An arginine in a loop of the target, the protein component of ribonuclease P from Planctomycetota, stands beside a strand surface rich in valines. The starting nanobody meets it with an aspartate and a cluster of phenylalanines.

Target sequence: MNSNRFPKSARLLKSDEFDRVFRRRCVVSDDLLVLHAERGLAEETRMGLVVSRKCGNAVVRNRWKRILREAFRLVRSELPQGLDLVIVPRRNGKPGAIPSLVAAQSSLSELVKRAAKKLASASK

Starting nanobody: QVKLEESGGGLVQAGGSLRLSCAASGSISSLSIMGWFRQAPGKEREFVADIELGDGSPYYADSVKGRFTIYRDNYKNTVYLQMNSLKPEDTAVYYCNAFSPRDLEFYWGQGTQVTVSS

Predicted starting complex, target first:
């Protein structure tokens, strides 16, 4: 199993694909993230990121993106597959409150499992 | 653009109850999730609870699970937080929060004070 060796384009959801995910109206959240999900168009789970300009300056936003991409890379093989995800970090009012990599991994793993369960229940 | 207005805060004795309301107005059909954060003096703002506006699924922080209930009124575009068995540790300003996929942004209310006396 070599999820980290897939091409980036196969793992990334483009911004023009976000509307389909949002229209599914499957949303889960915790204190770090809001995650929207839909059944994916590919076999592998793909992620897109929305980091609000109000989360901070470009340095802060790029740190969020970097941590979330790395967290996804590290947990991807253990996630439910076949999903398209749009991940939105919360603006919780603390400047520079960027999570540790471990916290991001844990949050992402749990949220994707909850989203997959919701999507499976709706398909009956 | 979405406007969020909180109400229902106040002073209550430990063990008591309060119900907070958050009324959403404006482009509210775009909202996917609404919820509550709180901030006590000298502390960081923390997540309390939220509710998915599609299917009404709630999610709670561990510290309030079993004591607080979040629910919505679809007809009035209002989300409620029923807070029971209140403790002095629940004293904080409570903020309503919502996410709009259309705007790709979070919205916040101005906050309502909850004070729990021992």

That arginine is target R90. Numbering runs sequentially along each chain and follows no antibody scheme. Every structure here, like every gain or loss, is computed rather than measured. Each mutant is built on and compared with the template, the best design so far, and all substitutions are in the binder.

## Mutant 1

In CDR2, binder D50 hydrogen-bonds to target S29 and forms a salt bridge with R90, while binder D55 pairs with target K118. What does D50->P/D55->Y do?

Prediction: It ranks far worse than the template, with no reliable pose. Removing both acids probably costs the salt bridges, and proline may also distort the backbone.

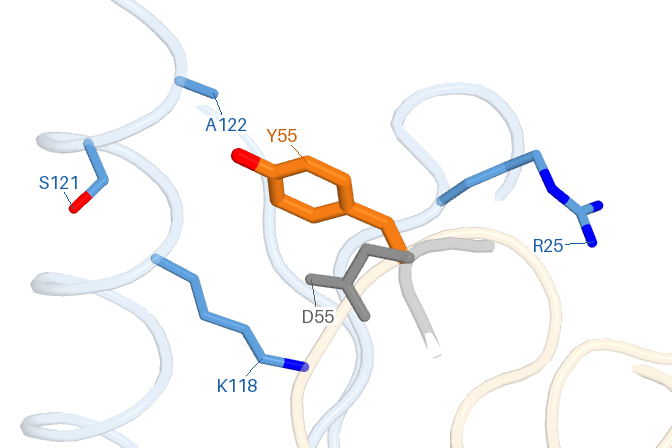
D55->Y is overlaid on the template's pose near target R25 and K118, with the old side chain gray, the new one orange and target residues blue. Here and below, any dashes link polar atoms that lie close in one sampled model; the text counts only contacts that most of the models share.

## Mutant 2

In CDR3, P101 touches target F22, L104 touches target F22 and V50, and F106 lies against target V34, V88 and R90. How does P101->K/L104->F/F106->L fare?

Prediction: Computed binding goes down sharply, and the binder cannot be placed with confidence. Adding charge and redistributing bulk may spoil the fit to this largely nonpolar patch.

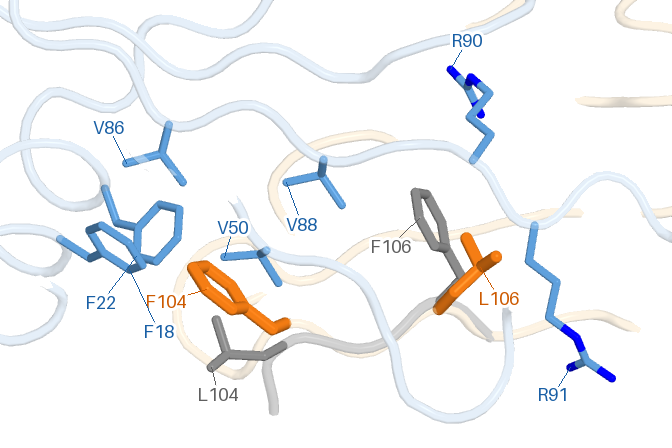
F106->L and L104->F are overlaid on the template's pose near target F22, V50, V88 and R90.

## Mutant 3

In CDR1, L31 makes a backbone hydrogen bond to target R25, and S32 hydrogen-bonds to target H36. What follows from L31->Y/S32->Y?

Prediction: The mutant ranks much lower, and its contacts are uncertain. Two large rings may crowd a spot where serine approaches the target closely.

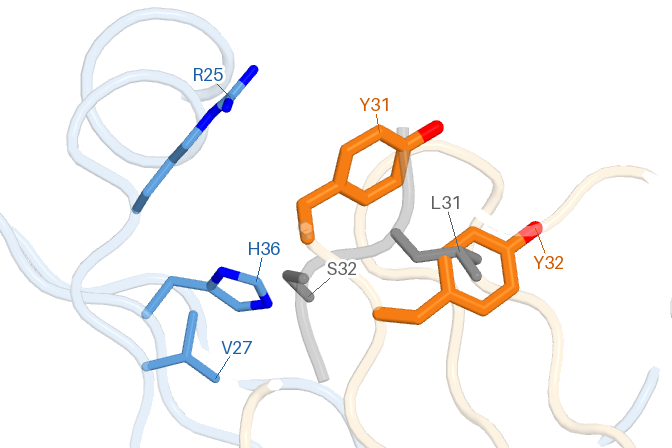
S32->Y and L31->Y appear with target R25, V27 and H36.

## Mutant 4

Binder Y59 in CDR2 rests on target S29 and D30, and F99 in CDR3 on target H36 and V88. What is expected of Y59->Q/F99->V?

Prediction: The pair is predicted to destabilize the complex greatly. No dependable pose emerges, but the loss of two broad aromatic surfaces is a plausible cause.

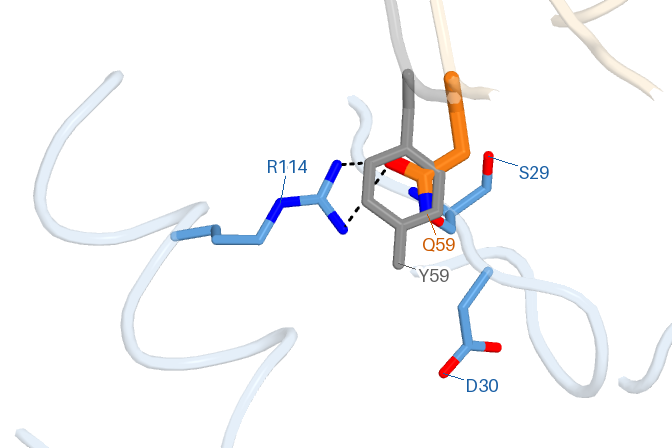
Y59->Q is shown with target S29, D30 and R114.

## Mutant 5

Binder L31 bonds to target R25, binder D50 pairs with target R90, and S57 in CDR2 grazes target K118. Where does L31->I/D50->R/S57->Y rank?

Prediction: It ranks far lower. Binder R50 still hydrogen-bonds to target S29 but brings positive charge near R90, probably turning attraction into repulsion. Binder I31 and Y57 find no lasting partners.

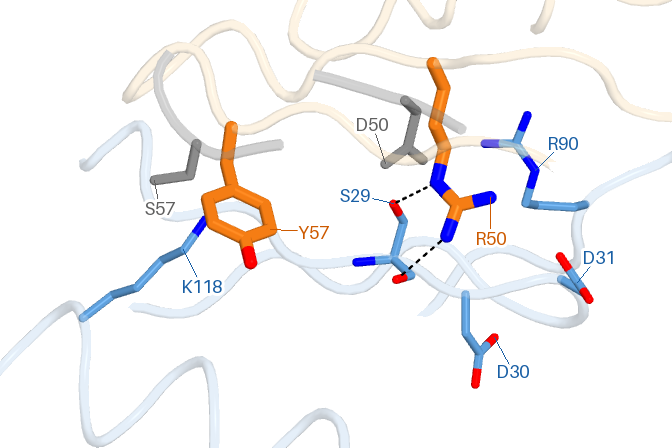
D50->R and S57->Y appear with target S29, D30, R90 and K118.

## Mutant 6

Binder L31, S32 and D55 engage target R25, H36 and K118, respectively. What happens with L31->W/S32->V/D55->Y?

Prediction: Computed binding goes down steeply, leaving no trustworthy pose. Valine lacks serine's hydroxyl and tyrosine lacks aspartate's charge, so lost polar contacts may be responsible.

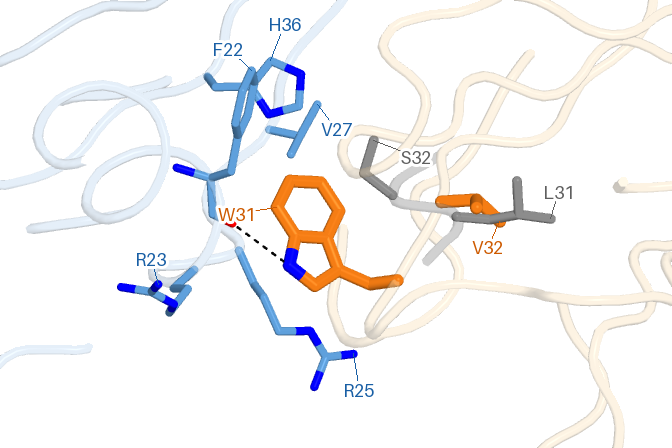
L31->W and S32->V are drawn with target F22, R25, V27 and H36.

## Mutant 7

Binder D50 links target S29 and R90, L53 in CDR2 brushes target R25, and binder L104 meets target F22 and V50. How does D50->E/L53->Q/L104->M compare?

Prediction: It ranks much worse. Binder M104 keeps leucine's partners, while Q53 has no steady one. Binder E50 still bonds to target S29 but pairs with R114 instead of R90, which also loses its contact with binder F47. The acid's length may therefore matter along with its charge.

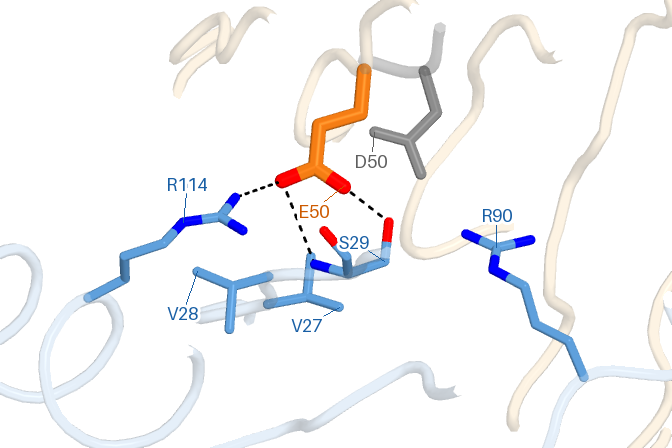
D50->E is shown with target V28, S29, R90 and R114.

## Mutant 8

Binder D50 pairs with target R90, and binder F99 covers target H36 and V88. What does D50->F/F99->I bring?

Prediction: It is predicted to destabilize the complex severely, and the pose is unresolved. Phenylalanine cannot supply the salt bridge, and isoleucine may cover less of the strands than a ring.

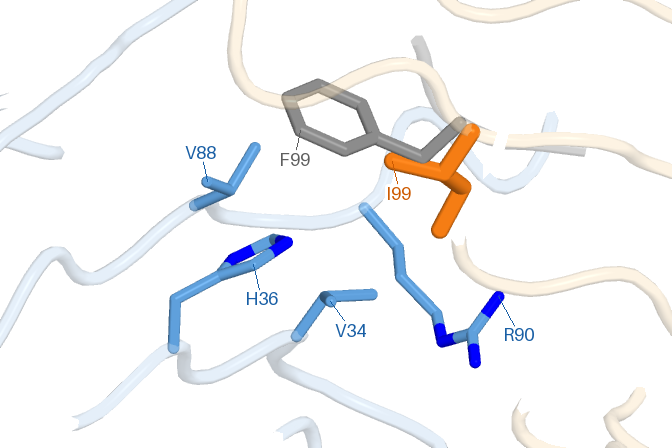
F99->I is overlaid on the template's pose near target V34, H36, V88 and R90.

## Mutant 9

Binder D50 holds target S29 and R90, whereas binder S57 only skims target K118. What is the effect of D50->G/S57->T?

Prediction: The mutant ranks far lower and has no convincing pose. Since serine to threonine is a mild change at a marginal contact, the missing carboxylate is the likelier cause, though it is not tested alone.

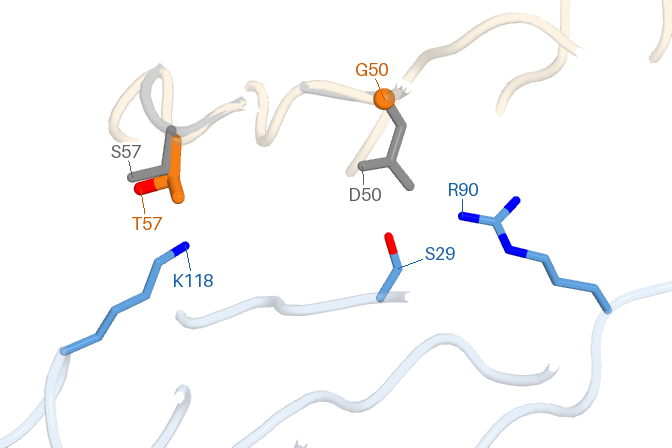
D50->G and S57->T are overlaid on the template's pose near target S29, R90 and K118.

## Mutant 10

Binder S30 in CDR1 has no steady partner, and binder P101 leans on target F22. How does S30->N/P101->I fare?

Prediction: It ranks better and becomes the template. Binder I101 keeps the contact with target F22, while binder N30 grazes target R25 and binder S29 gains a backbone hydrogen bond to it. Binder L104 slips off target V50, and binder E105 shifts its packing from target K54 to S52. Isoleucine may fit the aromatic ring better or free the loop from proline's constraint, but either substitution could contribute.

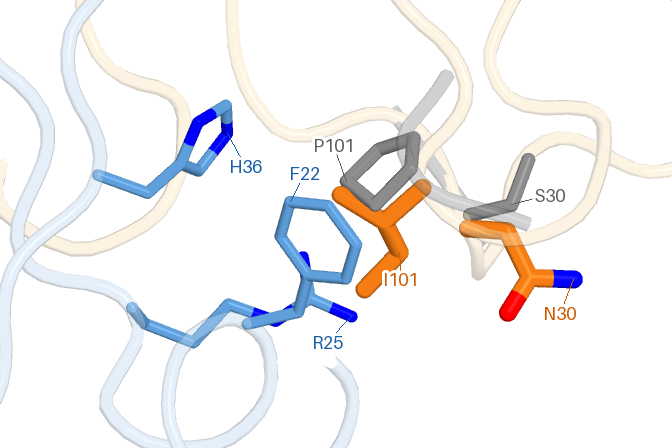
P101->I and S30->N appear with target F22, R25 and H36.

## Mutant 11

In this template, Y59 touches target S29, D30 and R114, and F106 sits on target V34, V88 and R90. What does Y59->N/F106->D do?

Prediction: Computed binding goes down a long way. Binder N59 hardly reaches target S29 and R114, and binder D106 leaves the valines for target R91. A small, charged side chain is probably a poor cover for that nonpolar surface.

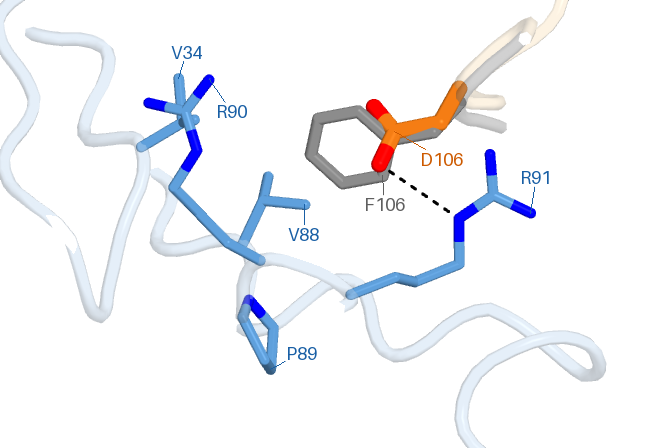
F106->D is drawn with target V34, V88, R90 and R91.

## Mutant 12

Binder E52 in CDR2 touches target V27 and pairs with K118. Binder N30 grazes target R25, and N97 in CDR3 grazes target R90. Where does N30->D/E52->R/N97->F rank?

Prediction: It ranks far worse, with no reliable placement. The new arginine may repel target K118, and the phenylalanine may crowd the surroundings of R90.

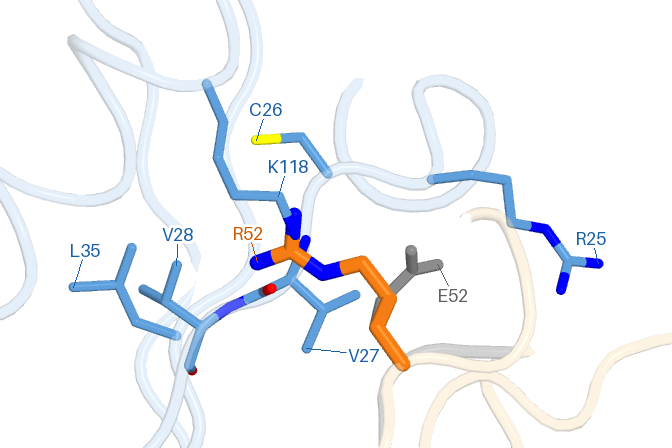
E52->R is overlaid on the template's pose near target R25, V27, V28 and K118.

## Mutant 13

Binder S29 bonds through its backbone to target R25, G54 in CDR2 lacks a steady contact, and E105 in CDR3 hydrogen-bonds to target S52 and the R53 backbone. What follows from S29->E/G54->D/E105->D?

Prediction: Computed binding goes up, and this mutant becomes the template. Binder D54 lies against target R25, hydrogen-bonds to the V27 backbone and forms a salt bridge with K118. Binder D105 keeps target S52 and pairs with K54. Binder E29 retains its backbone bond, although L31 loses its own. The added pairings with lysines plausibly explain the gain, but no substitution is isolated.

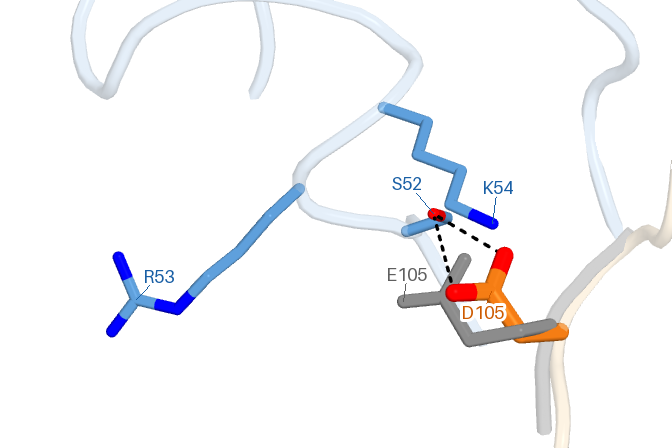
E105->D is shown with target S52, R53 and K54.

## Mutant 14

Binder E29 bonds to target R25, and I33 in CDR1 touches target V34. Binder E52 now rests on target V27 and V28, bonds to the S29 backbone and pairs with R114 and K118. How does E29->F/I33->F/E52->I compare?

Prediction: It ranks much lower. Both phenylalanines preserve the earlier contacts, but binder I52 keeps only target V27. Binder S32 and F37 lose packing, while F99 and L104 gain some. The added nonpolar surface apparently cannot replace the glutamate's polar bonds.

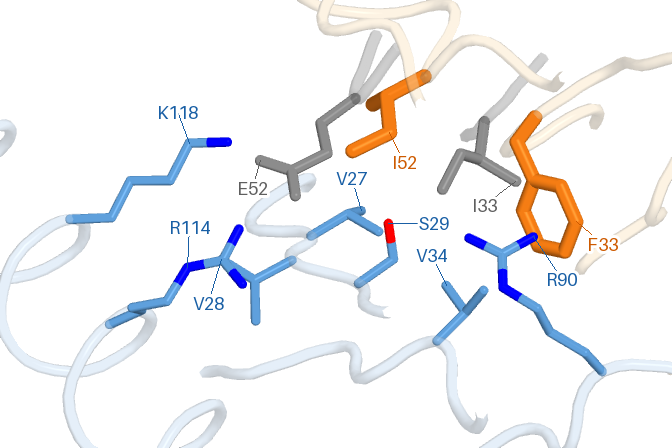
E52->I and I33->F appear with target V27, V34, R114 and K118.

## Mutant 15

Binder S32 contacts target V27 and H36, and binder L53 brushes target V27. Binder F106 covers target V34, V88 and R90 and makes a backbone hydrogen bond to K54. What happens with S32->G/L53->E/F106->Y?

Prediction: The set is predicted to destabilize the complex strongly, and no pose is dependable. Glycine removes the hydroxyl that bonds to target H36, and tyrosine may bury a new one among the valines.

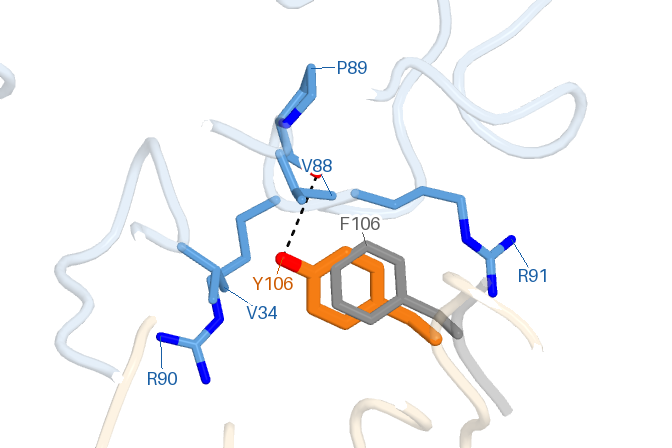
F106->Y is drawn with target V34, V88, P89 and R90.

## The design and its site

Mutant 13 is the best overall. It carries S29->E/S30->N/G54->D/P101->I/E105->D, ranks far better than the start and has a confidently modelled interface.

Final sequence: QVKLEESGGGLVQAGGSLRLSCAASGSIENLSIMGWFRQAPGKEREFVADIELDDGSPYYADSVKGRFTIYRDNYKNTVYLQMNSLKPEDTAVYYCNAFSIRDLDFYWGQGTQVTVSS

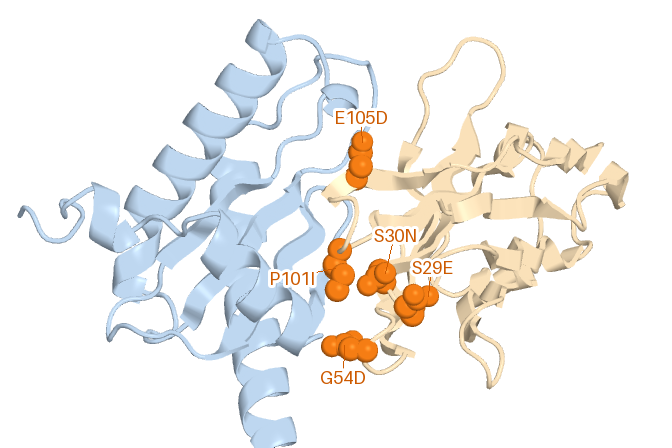
The whole final complex shows the target in pale blue and the binder in pale orange, with side chains that differ from the start as orange spheres.

The predictions favor acids placed to reach the target's basic residues: binder D50 for target R90, binder E52 for target R114 and K118, binder D54 and D55 for target K118, and binder D105 for target K54. They also favor nonpolar cover, with binder F99 and F106 on the strands, I101 and L104 on target F22, and framework F37 and F47 against target R90. Small, polar binder S32 suits target H36, and aromatic binder Y59 rests on target D30.

Because substitutions always come in groups, each preference is an inference. The predictions disfavor mutants that replace binder D50, even with glutamate, strip the charge from E52 or D55, enlarge or remove the S32 side chain, or give up the rings of Y59, F99 or F106.